A tryptophan sits in a loop at one edge of this site on a DUF2750 domain-containing protein from Bacillales, and the rest of the surface mixes acidic loops, other aromatic side chains and a lysine-rich N-terminal stretch. The binder is a helical minibinder of 77 residues. Every structure and effect described here is computed, with no binding measurements behind it.

Target: MKIQKKLPKYKLQPLRIPSGWETSYNSLTELDPELLNKDDYDKWLNFTEDLLQIKNSKKNILLDVGWYPEADPEGVYGLDVVEDFNWENPVTSFETKQKGELIEKIELLMWQLS

Starting binder: QEEFLQVYEDKFAEPIEIVKNNPEGKKLIAEFNSIMAQLRVIRKDPMSKEDPEAHELKSRVRNIALSLHVLSIEVQQ

At the start, the binder's helix 1 lies against target Y41, L45, E49 and E70. Helix 3 reaches the tryptophan, target W87, while helix 4 runs from target D50 to the N-terminal stretch. Each variant is built on the running best, initially this design, and compared with it.

R62E+H69L ranks far lower, and the model cannot place it on the target with any confidence. Binder R62 originally rests on target T48, and binder H69 on target Y41. A glutamate at 62 could be repelled by the acidic residues next to T48, but this variant cannot separate the effects of its mutations.

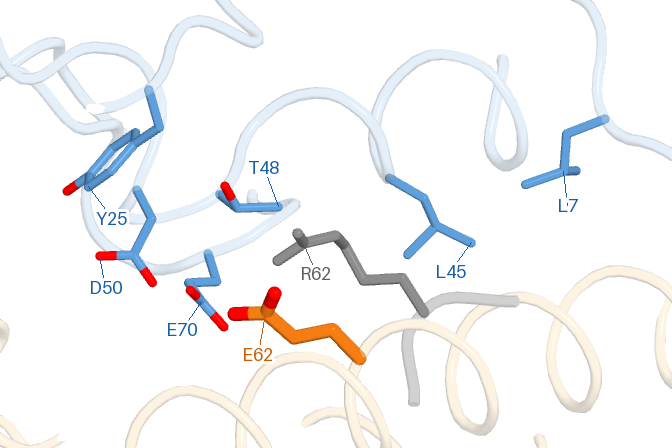
Binder R62E near target T48, D50 and E70, with the old side chain gray, the new one orange and target residues blue. Here and below, any dashes link polar atoms that lie close in one sampled model; the discussion ignores those that don't recur across predictions.

H55N is predicted to be harmless but no help, so it is not kept. The histidine in helix 4 lies against target Y25 and D50, whereas asparagine only grazes Y25. Among other small changes, binder R62 gains a salt bridge to target D50, which may offset the loss.

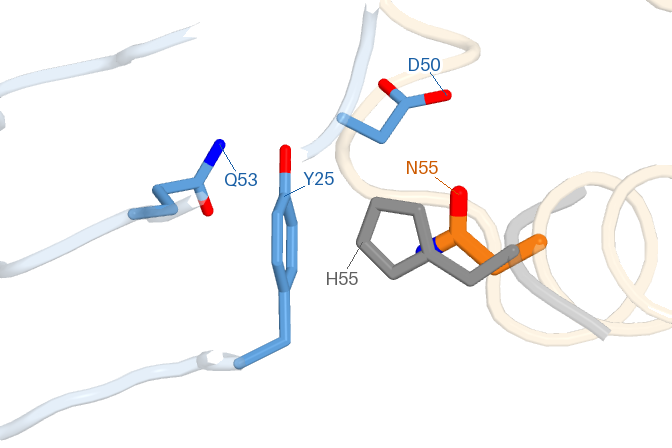
Binder H55N beside target Y25, D50 and Q53.

Y8F+L66K ranks level with the start, which remains the running best. Either ring at binder position 8 touches target E70. Lysine at 66 keeps the leucine's contacts with target L7 and L45, plausibly through its aliphatic stem, but gives up target K5 and K6. The whole pose also shifts, making either mutation hard to judge alone.

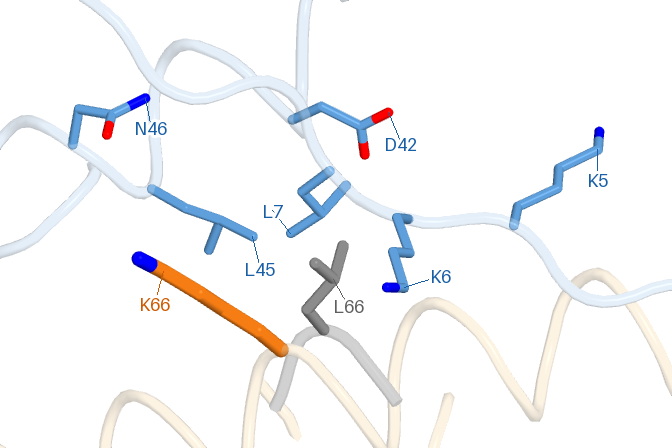
Binder L66K among target K5, K6, L7 and L45.

Q1R is expected to enhance affinity and becomes the running best. The binder's N-terminal glutamine has no consistent partner, while arginine lies along target Y68 and forms salt bridges with target D80 and E95. A long side chain with a positive tip suits an aromatic ring bordered by acids. Binder Y8 also gains a hydrogen bond to target E70.

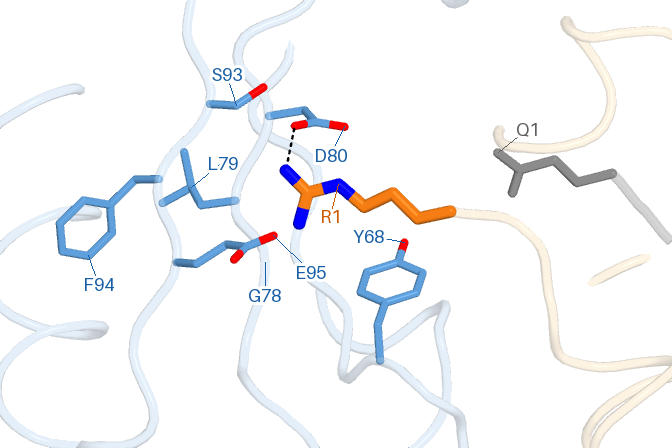
Binder Q1R near target Y68, D80 and E95, with the old binder laid onto the new pose.

With E3W the ranking is essentially unchanged, and glutamate stays. It only brushes target P69, and the tryptophan only brushes target E49. A large ring seems to find nowhere to bury itself from this position in the binder's N-terminal loop.

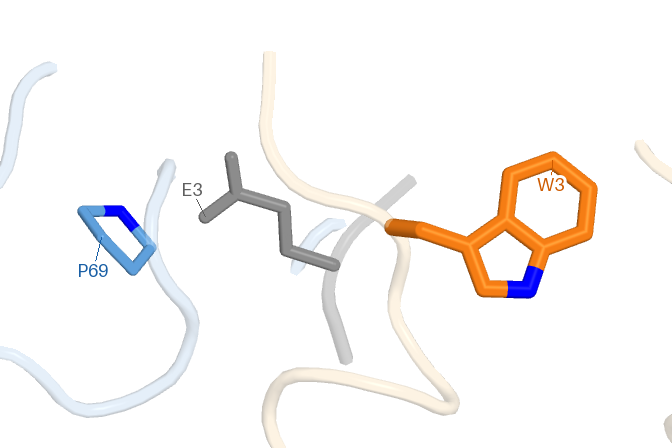
Binder E3W with target P69.

R43M is predicted to boost binding and is carried forward. This helix 2 arginine pairs with target E49 in the starting design, but has no stable contact in the running best. Methionine makes only glancing contact with E49, while binder K49 settles against target D64. Removing a poorly used charge may help, though the contacts offer no clear explanation.

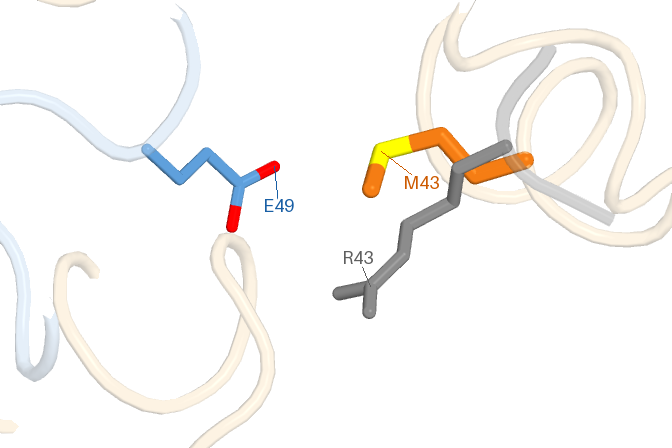
Binder R43M next to target E49.

R62Y makes the design much less likely to bind, by the model, and is dropped. In the running best, this helix 4 arginine rests on target T48 and forms salt bridges with target D50 and E70. Tyrosine keeps only the T48 contact. Since the mutation comes alone, it is good evidence that filling the space is insufficient and that charge pairing matters here.

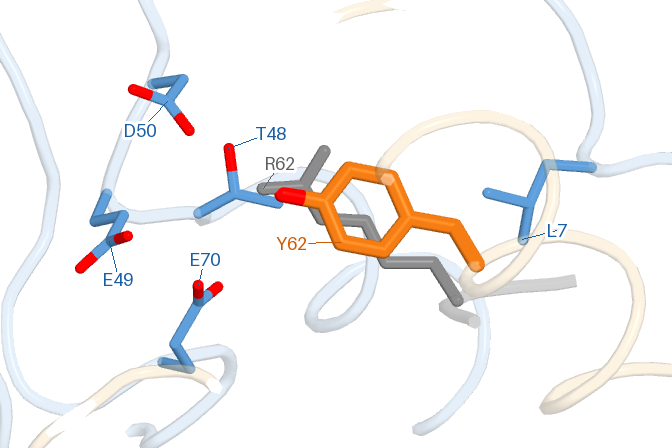
Binder R62Y among target T48, E49, D50 and E70.

I64A is predicted to be neutral and is not retained. The helix 4 isoleucine just reaches target Q4, and alanine has no lasting contact, so there is apparently little interface to lose.

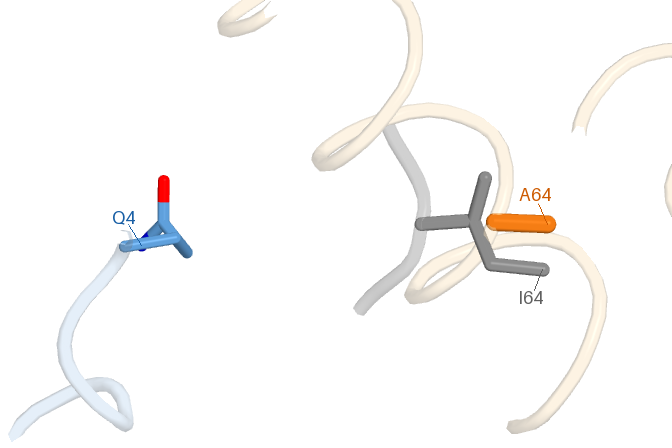
Binder I64A near target Q4.

V7A ranks lower, so valine stays. It sits against target E70 from helix 1, a contact that the shorter alanine cannot maintain. The hydrogen bond from binder Y8 to E70 disappears too, as does the close fit of binder K49 against target D64. Valine may therefore help hold the neighboring interactions in place.

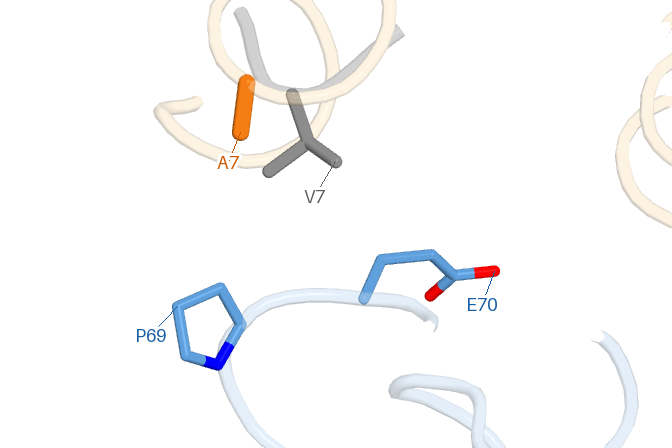
Binder V7A beside target P69 and E70.

E3T is predicted to be helpful and joins the running best. Glutamate now has no regular partner, and threonine scarcely meets target E49, so direct contacts explain little. Losing a negative charge near an acidic surface could contribute, but tryptophan also removes that charge without benefit. Threonine's smaller size or backbone preferences may matter as well.

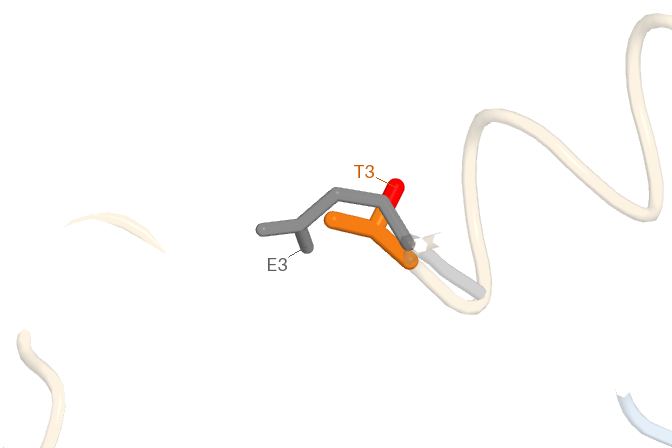
Binder E3T, with no target residue close enough to be drawn.

E74W leaves predicted binding about where it is and is not adopted. The helix 4 glutamate forms a salt bridge with target K2, whereas tryptophan leans on target M1. Binder N63 and L66 pick up contacts as well, but the rearrangement looks like an even trade.

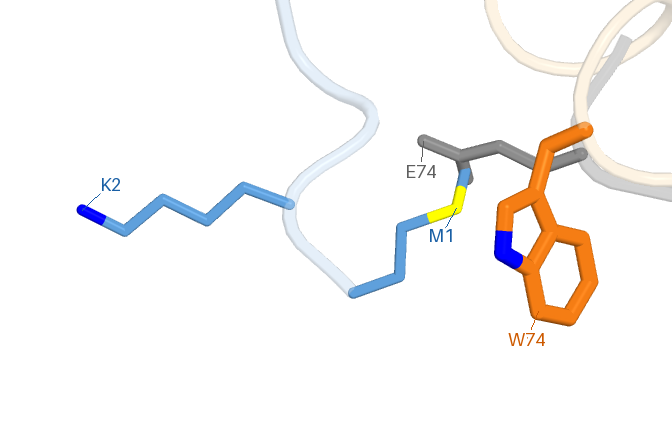
Binder E74W beside target M1 and K2.

For E50A the prediction is no real change, and the running best stands. The helix 3 glutamate makes a salt bridge with target K55, touches target L62 and W87, and hydrogen-bonds to W87. Alanine keeps only nonpolar contact with W87. The polar interactions may be worth little once the cost of taking glutamate out of water is paid, or new contacts by binder K49 and L66 may compensate.

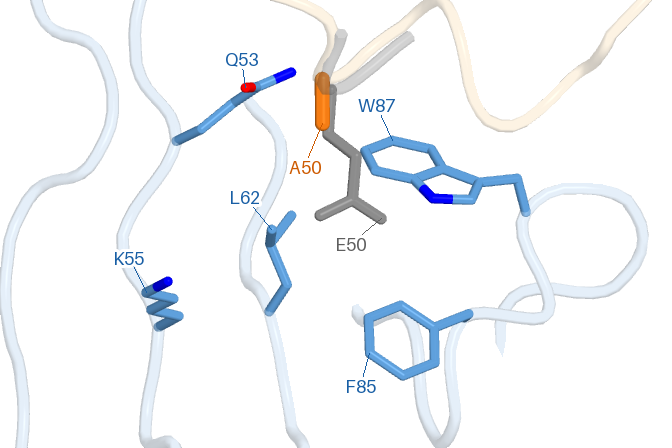
Binder E50A with target K55, L62, F85 and W87.

R1D is expected to reduce affinity, so arginine remains. The contact with target Y68 and the salt bridges to target D80 and E95 all go, and the aspartate ends up against target E49. Lost packing and repulsion between like charges are both plausible causes.

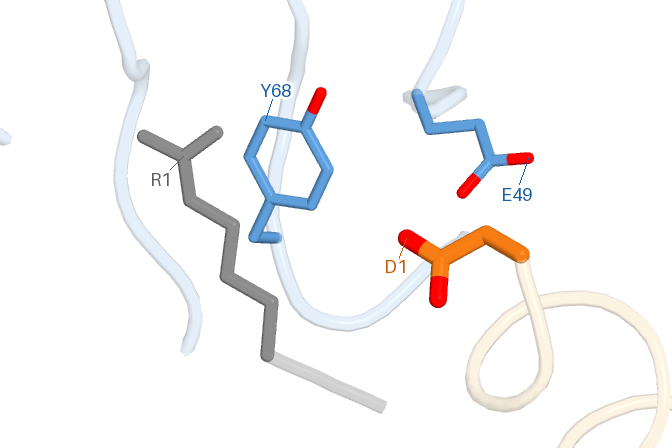
Binder R1D near target E49 and Y68, with the old binder laid onto the new pose.

E2K+E50I ranks higher, and both mutations are carried forward. At binder position 2, a glutamate that skims target E49 and P69 becomes a lysine resting on P69, with a charge better suited to the acidic surroundings. At binder position 50, isoleucine gives up the glutamate's polar interactions and fits against target F85 and W87, a natural match for a branched hydrocarbon. Binder P46 also moves onto W87. Either mutation, or both, could account for the gain.

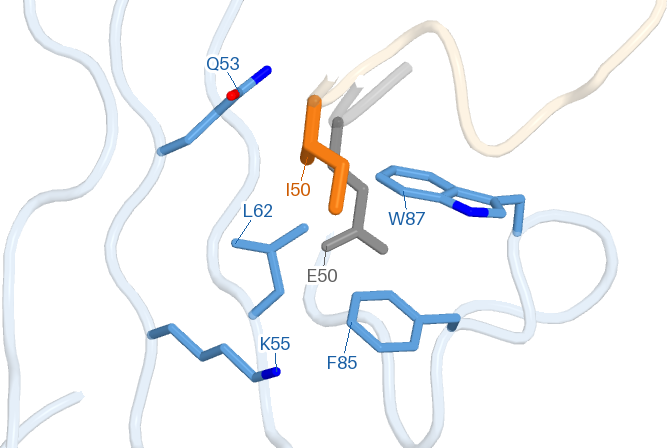
Binder E50I with target K55, L62, F85 and W87.

R1M ranks about the same, leaving arginine in the running best. Methionine cannot form the salt bridges to target D80 and E95, but it still lies on target Y68 and adds target P69, which binder K2 lets go. Arginine and methionine both engage Y68, while glutamine and aspartate do not. That suggests reaching the ring matters more here than carrying a positive charge.

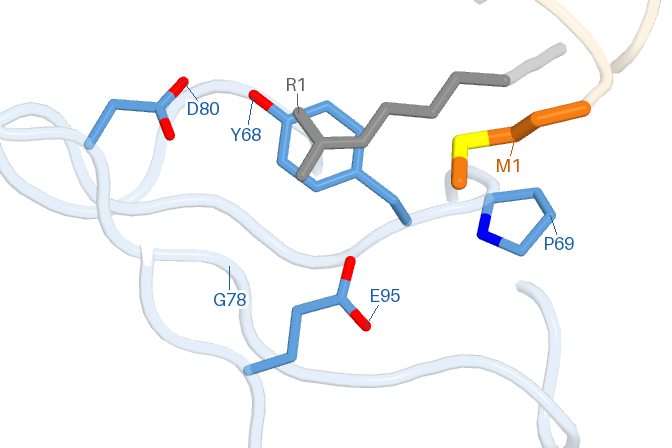
Binder R1M among target Y68, P69, D80 and E95.

Y8F on its own is predicted to diminish binding and is set aside. Phenylalanine still touches target E70, but loses the hydrogen bond to it and the contact with target L45. The hydroxyl thus appears useful in this pose. The starting design lacks that hydrogen bond, which may be why Y8F+L66K shows no cost against it.

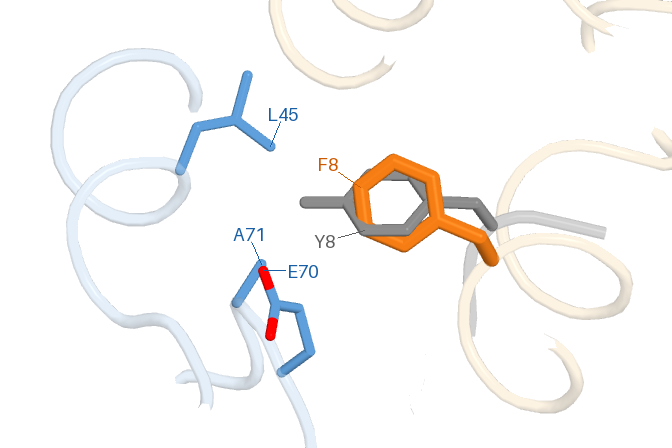
Binder Y8F beside target L45, E70 and A71.

By the model, F12L is more likely to bind, and it becomes the running best. This helix 1 phenylalanine touches target Y41 and L45 at the start, but by now has no persistent contact. Leucine only grazes Y41, while neighboring binder K11 comes to rest on that ring. The benefit may be indirect, with the smaller side chain letting the helix sit better.

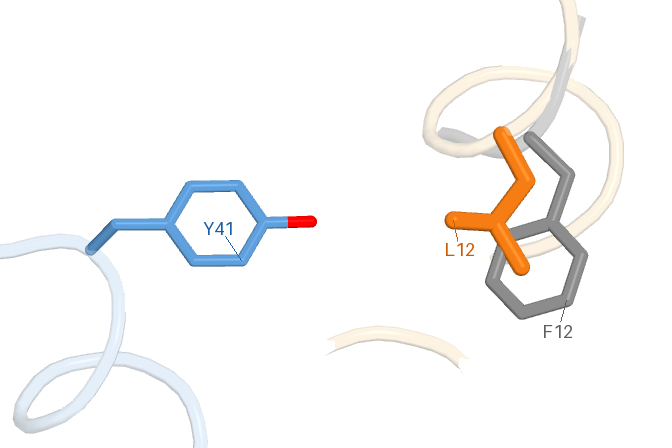
Binder F12L near target Y41.

K58L+R62H is predicted to be very harmful, with no reliable placement on the target, and is discarded. In the running best, binder K58 forms salt bridges with target E49 and D50, and binder R62 with target D50 and E70. Leucine is uncharged, and histidine is shorter than arginine and mostly neutral, so these acids probably lose their helix 4 partners. This agrees with R62Y, although the share due to K58L is unknown.

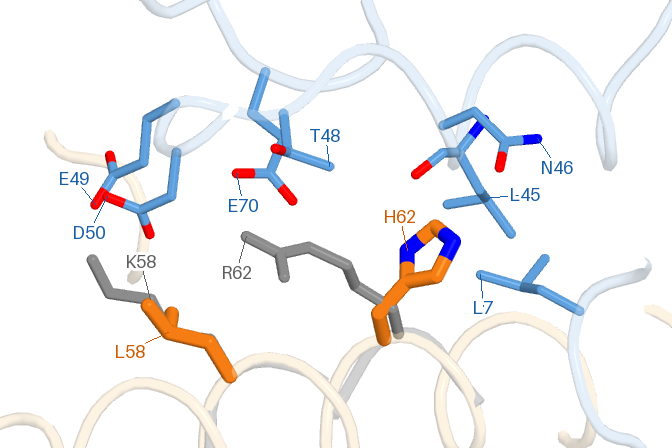
Binder K58L+R62H near target T48, E49, D50 and E70, with the variant laid onto the earlier design's pose.

F4N ranks far lower, and phenylalanine is retained. Its ring lies against target E49 and E70, whereas asparagine offers only a backbone hydrogen bond to E49. The salt bridges from binder K58 to target E49 and from binder R62 to target D50 also break, and binder Y8 leaves target L45. Glutamates have nonpolar stems, and a ring seated against them may help organize the surrounding charge pairs.

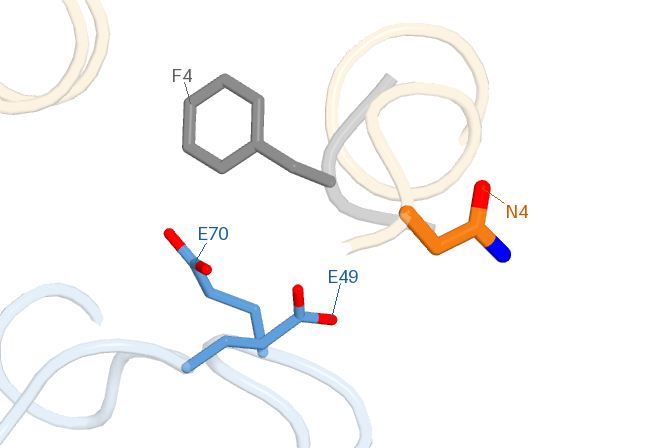
Binder F4N with target E49 and E70.

The best design overall is Q1R+E2K+E3T+F12L+R43M+E50I. It ranks far higher than the start, and its interface is predicted with confidence.

Final binder: RKTFLQVYEDKLAEPIEIVKNNPEGKKLIAEFNSIMAQLRVIMKDPMSKIDPEAHELKSRVRNIALSLHVLSIEVQQ

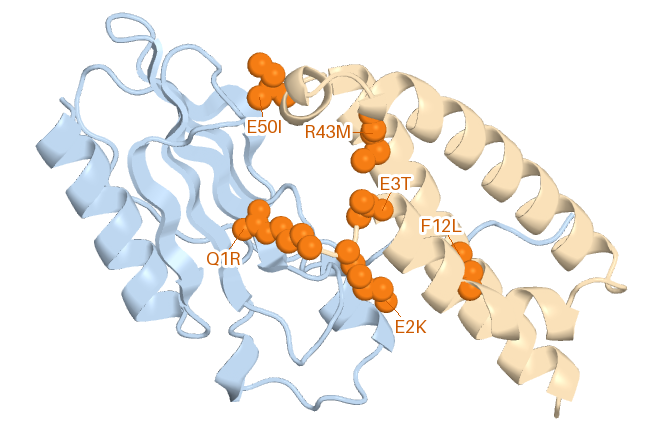
The whole final complex, with the target pale blue, the binder pale orange and side chains that differ from the start as orange spheres.

Against this target, the predictions favor long, positive side chains facing the acidic cluster of E49, D50 and E70. Binder R62 has the clearest support, since every variant replacing it ranks far lower. Binder K58 and K49 also pair with target acids, though K58 is never changed alone and K49 is untested. Beside these charges, helix 1 does best with the ring of F4, the branched side chain of V7 and the hydroxyl of Y8, all meeting target E70.

At the edges, the favored binder has a long side chain at position 1, arginine or methionine, to reach target Y68, followed by lysine and threonine in place of the acids at 2 and 3. Isoleucine at 50 suits target F85 and W87, with its benefit seen only alongside E2K. Leucine at 12 and methionine at 43 are preferred despite little direct contact, while binder positions 55, 64 and 74 tolerate the substitutions tried. The predictions argue against an acid at binder position 1, trimming V7 or removing the Y8 hydroxyl, and most strongly against a small polar residue at 4 or losing the arginine at 62.